Redesigning an antibody Fv against formiminotransferase-cyclodeaminase

The target was formiminotransferase-cyclodeaminase from Thermotogales, or possibly one domain of it: MDIRKLTVEELCNKVKEKNPVPGGGAVGAVVAALGAALNSMVANLTLGKKKYENYEGLMQEVLENMELVLEKTLRLASEDVKAFDKVMEAYKLPKEDPERELKIQEALKKAVETPFELVECARDILKYSEIVAKWGNQNAVSDAYSAAELARAACKIGEYNVVINLKSITDEEFKNKVLDEMYEVMGEAKVYYERIQELIKENGFTKI

The starting antibody Fv was: VH: QVQLQESGPGLVKPSETLSLTCTVSGFFRTKPNIHWVRQAPGKGLEWLGVITDGGTTYYNTPFTSRLTISVDTSKNQFSLKLSSVTAADTAVYYCARQSNTYFAHWGQGTLVTVSS VL: EIVLTQSPDFQSVTPKEKVTITCRASQSVGYFLHWYQQKPDQSPKLLIKHASLLNSGIPSRFSGSGSGTDFTLTINSLEAEDAATYYCQQITYGPATFGQGTKLEIK

Here is the predicted structure of the unmutated complex.
Amino acid sequence: MDIRKLTVEELCNKVKEKNPVPGGGAVGAVVAALGAALNSMVANLTLGKKKYENYEGLMQEVLENMELVLEKTLRLASEDVKAFDKVMEAYKLPKEDPERELKIQEALKKAVETPFELVECARDILKYSEIVAKWGNQNAVSDAYSAAELARAACKIGEYNVVINLKSITDEEFKNKVLDEMYEVMGEAKVYYERIQELIKENGFTKI
Amino acid sequence: QVQLQESGPGLVKPSETLSLTCTVSGFFRTKPNIHWVRQAPGKGLEWLGVITDGGTTYYNTPFTSRLTISVDTSKNQFSLKLSSVTAADTAVYYCARQSNTYFAHWGQGTLVTVSS
Amino acid sequence: EIVLTQSPDFQSVTPKEKVTITCRASQSVGYFLHWYQQKPDQSPKLLIKHASLLNSGIPSRFSGSGSGTDFTLTINSLEAEDAATYYCQQITYGPATFGQGTKLEIK
Repeated sequence: MDIRKLTVEELCNKVKEKNPVPGGGAVGAVVAALGAALNSMVANLTLGKKKYENYEGLMQEVLENMELVLEKTLRLASEDVKAFDKVMEAYKLPKEDPERELKIQEALKKAVETPFELVECARDILKYSEIVAKWGNQNAVSDAYSAAELARAACKIGEYNVVINLKSITDEEFKNKVLDEMYEVMGEAKVYYERIQELIKENGFTKI
Repeated sequence: QVQLQESGPGLVKPSETLSLTCTVSGFFRTKPNIHWVRQAPGKGLEWLGVITDGGTTYYNTPFTSRLTISVDTSKNQFSLKLSSVTAADTAVYYCARQSNTYFAHWGQGTLVTVSS
Repeated sequence: EIVLTQSPDFQSVTPKEKVTITCRASQSVGYFLHWYQQKPDQSPKLLIKHASLLNSGIPSRFSGSGSGTDFTLTINSLEAEDAATYYCQQITYGPATFGQGTKLEIK
């Protein structure tokens, strides 16, 4: 199943079905992709405007990075489904297979990579949401704020999917390493999100 | 535990090729962007180039004709080759892993002296 | 290429004083300006990331501020162990670049 080939309606219909995939991880990746696209939209609406001519370099950086993030997050949506299938294959091995537990553990460790990359992408989207919210076209600032909310949600979804896979992993050194690295990334994401929330307050978006 | 370790000859003759290896370990699953930075005695930090997680290289302009950065992904080993060296290339050479837009992890550095 | 210019190049300071080091970028780097400390014969050590975020394990006497083109590293109540060279760094467009360095000496 290639998530990139589905219409929005087809994706929603697939997600609501009884099947466990595509699930929250794939959905989180699509949500992140839309956040990256919103950052790109704000940057595009900023470029070529005389009022913002001193920030043209920053907006080009947003476009370059959000293009990479968009491609990666759309790929991660399909990779999440593949990782789930590999874990299920390992669990179907005969219980008497002496390598069964080893193969389950290897598949679980591999399955952590996709949601971890989603957390990193979400952090990067938040990073550039702050840039476009502060220095981008203010007529589109609500789209910058919207990108930040999508990235915040995707970040939490990635965390949940990392943690759920870690619960069945027995290698404590591996689990600690993953958690340490993930929470370092999430700490940066939190700072970006909080600074954007301050901009929202300063612009009166929470007092209607 | 995250580690970067540079290795290679400490002495290189003029006109020859300087060749260094950086071994990276202790990171979870991310293929790193690995940068090379050097520092001539008593001087500041000079960025040489990077190899990205996709294998693309970018070199600082003065070095584009002499510098090659490569990776052996099976060993997590990154190589620097600088051809046609002169005494001006004497420096401590560092590898550094990019995190976000900064370098949180550096190797210990290795001094390379260019002398006849 | 973005040029980073630090000021001052050198400063001799008394312990417990406040020290300010500046970094100016030739173009806006947003918040993507980072600070390093390098002691003699050691690798650079990350102090401040993204203009103002203190790196883990760095003493709270270090702080950073600024955005766009003008950035400041501040050391409150300087200690003898802070004798080092300080660098700013960015990766926004093209190659990574470093400031030329600021050497702090303690009297």

The site was a largely helical surface. At one end, heavy-chain (HC) F28 lay against target V112, E113, F116, F174 and V178. In the middle, HC N100 hydrogen-bonded to target K127, E188 and Y192. Beyond that, light-chain (LC) Y31 and LC F32 covered the target helix running from K127 to W135.

Antibody residues here always carry HC or LC, and unprefixed residues are the target's. Numbering is sequential along each chain and follows no antibody scheme. Each design was built on the best so far, the parent sequence. All structures and effects were predicted by a model, and none was tested at the bench.

Carrying HC F28D, in CDR-H1, the binder was predicted to be greatly impaired in binding relative to the parent sequence. The phenylalanine had rested on a mostly hydrophobic patch while its backbone hydrogen-bonded to E181. With aspartate, no reliable complex emerged. The substitution probably left that patch uncovered and brought a negative charge near E113 and E181.

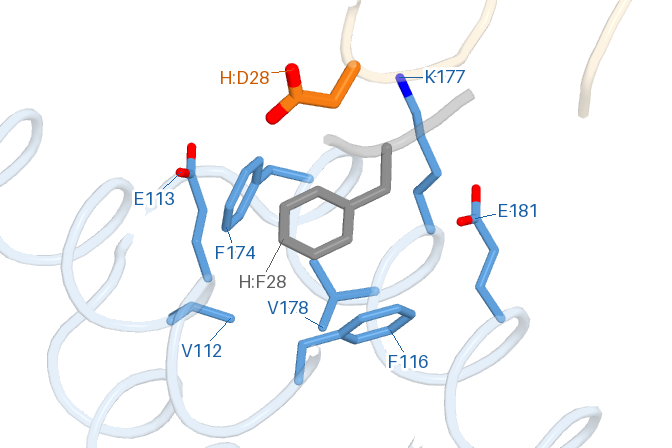
HC F28D laid onto the parent's pose, with the old side chain gray, the new one orange, and target residues including V112, F116 and F174 blue. Only one of the repeated predictions is pictured each time, with dashes for its possible hydrogen bonds; the text goes by what most predictions agree on, which may be fewer bonds.

The predicted effect of HC T30N/LC S28D/LC Y93S on binding, judged against the parent sequence, was a large reduction. HC T30 had lacked a steady partner, while LC S28 had touched L58 and LC Y93 had touched G57. The design could not be placed with confidence, and no one substitution could be blamed.

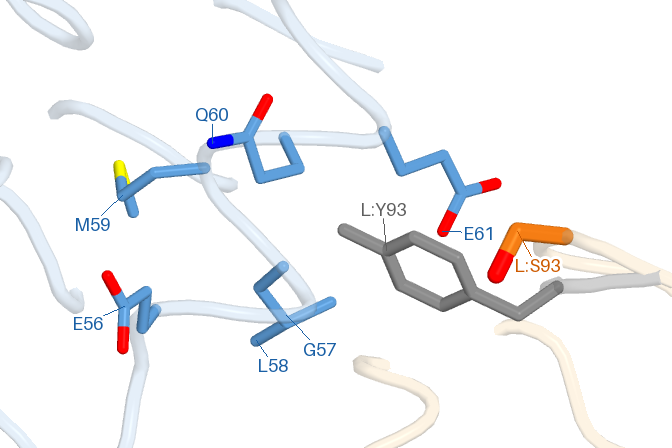
LC Y93S laid onto the parent's pose, beside target G57, L58 and E61.

What LC I91V did to modelled binding was essentially nothing, so the parent sequence stayed. Isoleucine and valine both merely grazed E61 from CDR-L3, so there was presumably little to lose by trimming one carbon.

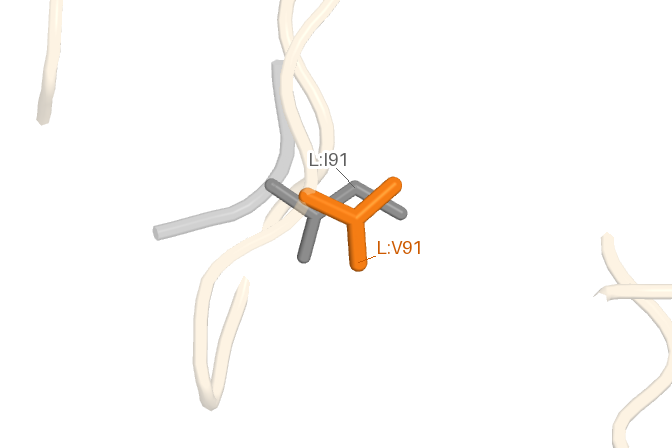
LC I91V, with no target residue near enough to be drawn.

With HC T101Y, in CDR-H3, the binder was expected to bind far less well than the parent sequence. The threonine had only brushed K127, yet tyrosine left the binding mode uncertain. A residue with little contact can still have little room, and the ring may have crowded the interface beside HC N100.

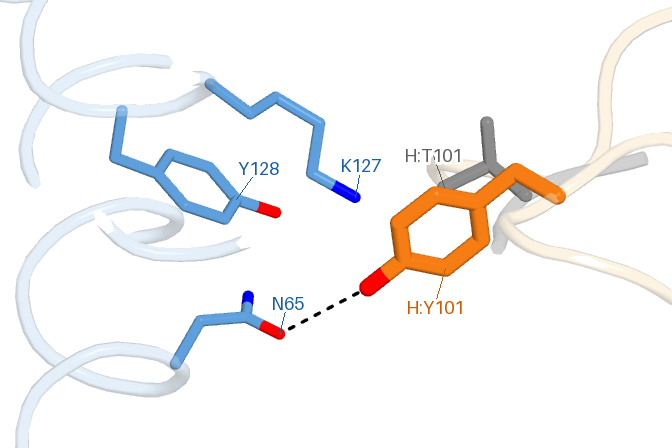
HC T101Y with target N65, K127 and Y128.

The computed effect of HC Y102E on binding was neutral, and the substitution was not kept. This CDR-H3 tyrosine had leaned on E188 and hydrogen-bonded to it, whereas glutamate put a like charge nearby. The contacts did not explain why that was tolerated.

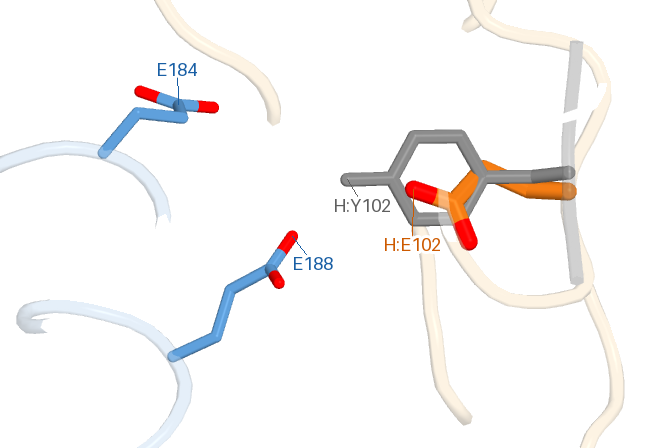
HC Y102E with target E184 and E188.

What HC F28T/LC L53V/LC Y93F did to predicted binding was reduce it sharply. The original residues had met the F116 patch, V191 and G57, respectively, and the new design found no dependable pose. Threonine was plausibly too small to replace the ring of HC F28, although the light-chain substitutions could also have contributed.

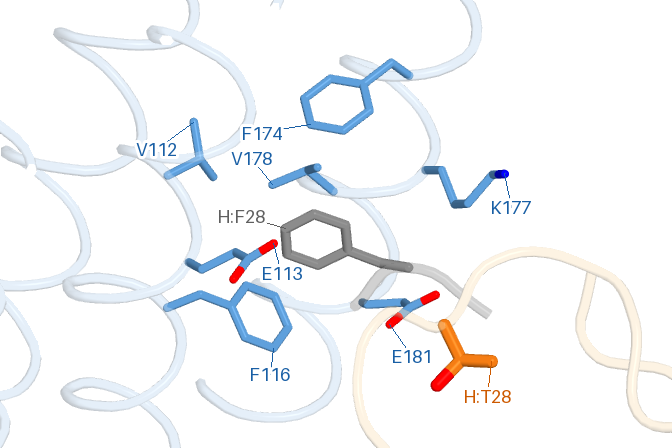
HC F28T laid onto the parent's pose, among target V112, F116, F174 and V178.

Carrying LC F32M, the binder was improved in predicted binding, and this design became the parent sequence. In CDR-L1, the phenylalanine had contacted E61, K127, Y128 and I131. Methionine kept all but E61. A flexible hydrophobic chain may have fitted against this helix more comfortably than a rigid ring.

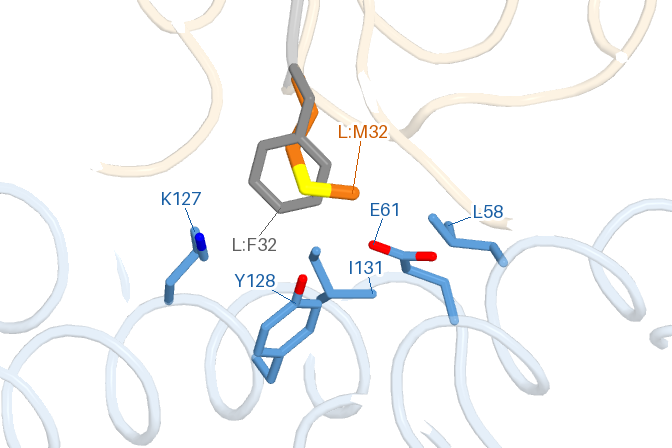
LC F32M with target E61, K127, Y128 and I131.

The effect of HC G26E/HC R29S/LC Y31H on modelled binding, judged against that new parent, was a large reduction. HC G26 had sat at the fringe of K177 and E181. HC R29 had lain along F116 and formed salt bridges with E117 and E120, and LC Y31 had rested on E130 and W135. No trustworthy complex was obtained. Lost salt bridges, an added acid near E181 and a smaller, more polar ring were all possible causes.

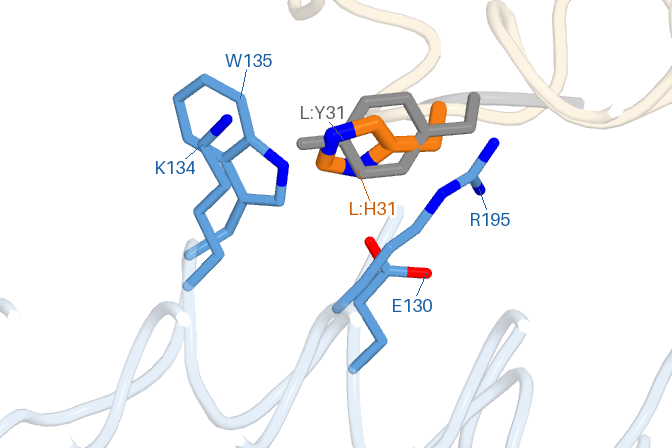
LC Y31H with target E130, K134, W135 and R195.

What HC F28D/LC H50F/LC S52D did to computed binding was lower it severely. In CDR-L2, LC H50 had hydrogen-bonded to Y192, which a phenylalanine side chain could not do, and LC S52 had barely reached R195. The new pose was uncertain. Since HC F28D had been very damaging alone, this design said little about the other two substitutions.

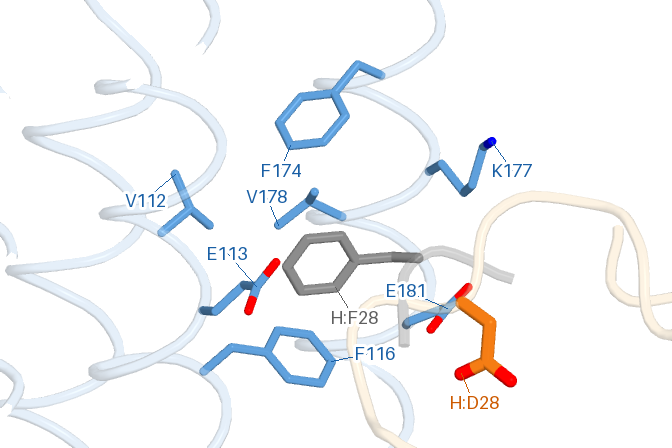
HC F28D laid onto the parent's pose, near target E113, F116, F174 and E181.

With LC Y93S alone, the binder was predicted to bind better than the parent sequence, and the substitution was carried forward. In this parent, the CDR-L3 tyrosine had leaned on E64. Serine instead hydrogen-bonded to E61, suggesting that a small donor suited this acidic edge. The earlier loss with HC T30N/LC S28D/LC Y93S therefore probably involved the other substitutions, although the parent had changed in between.

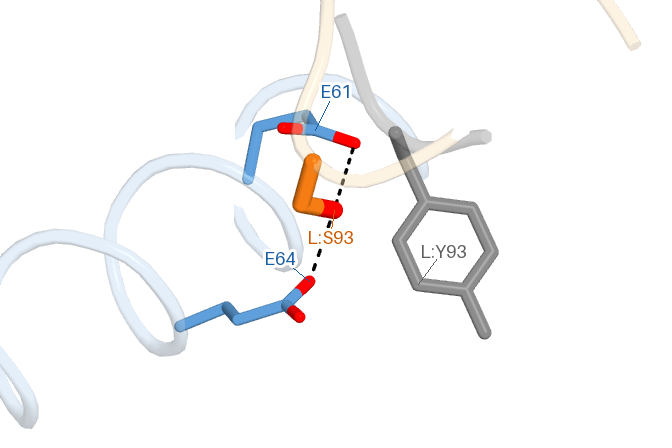
LC Y93S with target E61 and E64, the old binder laid onto the new pose.

The predicted effect of HC R29L/LC V29A/LC S93R on binding was a reduction. Replacing HC R29 removed the salt bridges to E117 and E120. The leucine settled against F116, F174 and V178, while HC F28 lost its hold on V112, E113 and F116, as though the two were competing for one patch. LC A29, like the valine, scarcely met L58. LC R93 exchanged the hydrogen bond to E61 for a salt bridge with E64, and HC T30 gained contact with E117, but these gains apparently did not compensate.

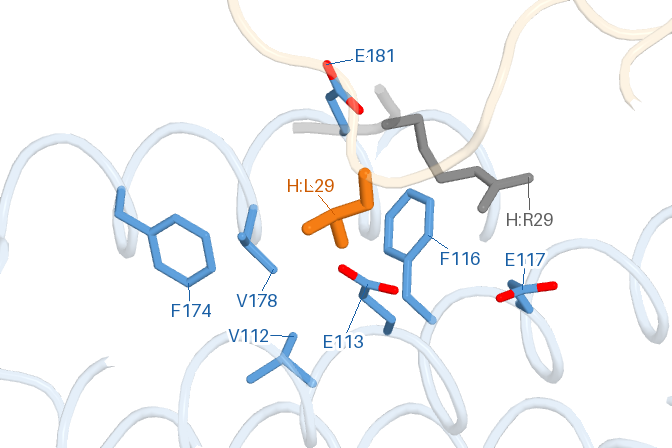
HC R29L with target F116, E117, F174 and V178.

What HC F28K/LC S28L/LC T92A did to expected binding, relative to the parent sequence, was reduce it. The lysine left the hydrophobic patch to lie against E181 and pair with E184. LC L28 made fuller contact with Y55 and L58 and reached W135, and LC Y31 picked up R195. However, LC A92 barely met E61, where threonine had packed, and LC S93 lost its hydrogen bond to that residue. The losses at the patch and at E61 may have outweighed the new contacts.

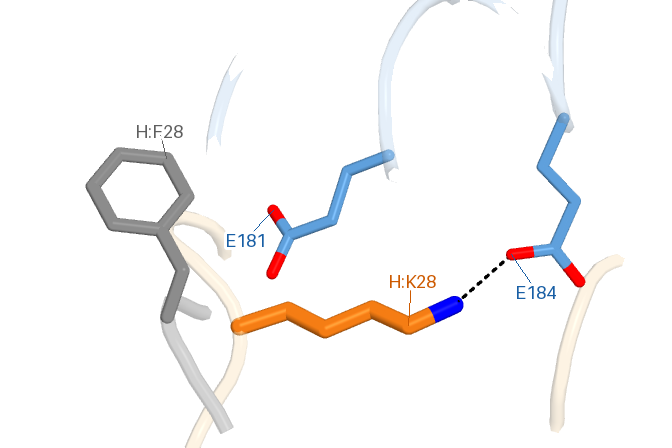
HC F28K with target E181 and E184, the old binder laid onto the new pose.

Carrying LC Y31I, the binder was strongly impaired in modelled binding. The tyrosine had lain against E130 and W135, and with isoleucine the Fv could not be positioned reliably. Hydrophobicity alone seemed insufficient here, perhaps because a branched chain could not cover the surface as a broad, flat ring did.

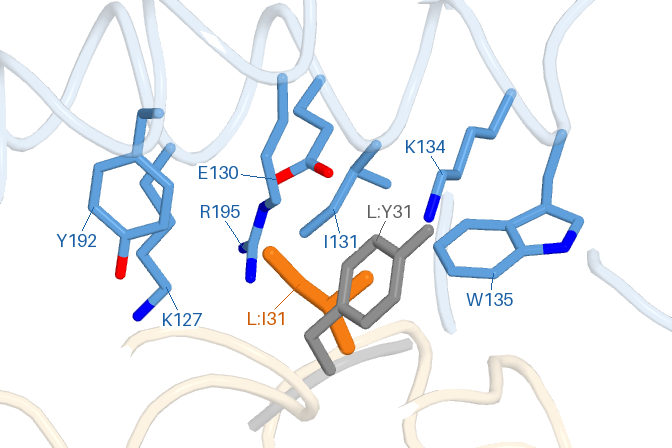
LC Y31I with target E130, I131, W135 and Y192.

The computed effect of HC N100H on binding was a large reduction. The asparagine had packed against R123 and hydrogen-bonded to K127, E188 and Y192, and histidine gave no convincing complex. A compact amide can donate and accept hydrogen bonds at once, and the bulkier ring probably could not do so with the same geometry.

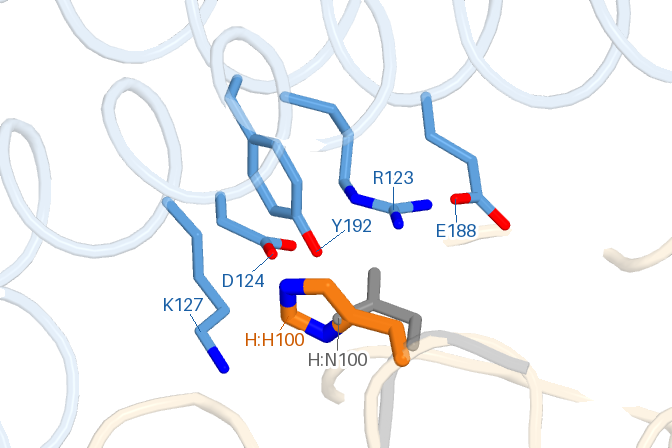
HC N100H with target R123, K127, E188 and Y192.

What LC G30A/LC Y31F/LC M32L did to predicted binding was improve it, and all three substitutions were kept. Where glycine had hardly touched the target, LC A30 nestled against L58, I131 and W135. LC F31 retained E130 and W135 and added K127, I131 and Y192, while LC L32 held K127 and I131 but gave up Y128. Elsewhere, HC N100 gained packing against E188, LC K49 lost its salt bridge to E188, and LC S67 left W135. A more hydrophobic CDR-L1 seemed to fit more snugly around I131, though the credit could not be divided among the substitutions.

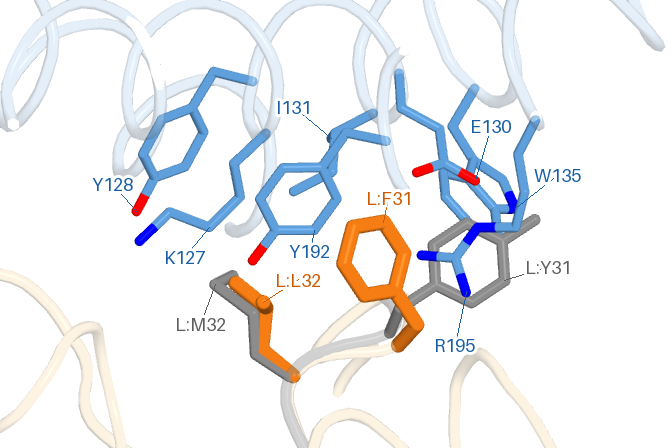
LC Y31F and LC M32L with target K127, I131, W135 and Y192.

That design was the best overall, predicted to bind far better than the start, from which it differed by LC G30A/LC Y31F/LC F32L/LC Y93S: VH: QVQLQESGPGLVKPSETLSLTCTVSGFFRTKPNIHWVRQAPGKGLEWLGVITDGGTTYYNTPFTSRLTISVDTSKNQFSLKLSSVTAADTAVYYCARQSNTYFAHWGQGTLVTVSS VL: EIVLTQSPDFQSVTPKEKVTITCRASQSVAFLLHWYQQKPDQSPKLLIKHASLLNSGIPSRFSGSGSGTDFTLTINSLEAEDAATYYCQQITSGPATFGQGTKLEIK

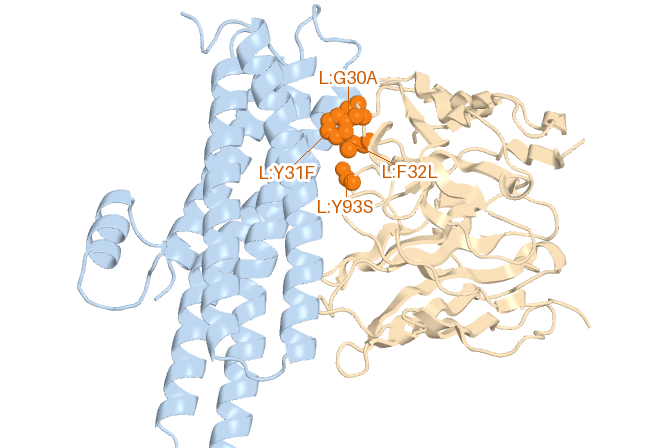
The whole final complex, with the target pale blue, the binder pale orange and the side chains that differ from the start as orange spheres.

So what did this target want from a binder? On the heavy chain, the predictions favored keeping a large hydrophobic ring at HC 28 for the patch around F116 and F174, and a small amide at HC 100 for K127, E188 and Y192. They also appeared to favor arginine at HC 29, facing E117 and E120, though it was never changed alone. On the light chain, they favored a hydrophobic surface around I131 and W135, with alanine at LC 30, a six-membered aromatic ring at LC 31, and methionine or leucine at LC 32. Serine at LC 93 supplied a small donor, which in the final complex hydrogen-bonded to both E61 and E64.

The predictions tolerated the substitutions tried at LC 91 and HC 102. They went against designs with a charged or small polar residue at HC 28, a bulkier ring at HC 100 or HC 101, or a branched aliphatic chain in place of the ring at LC 31.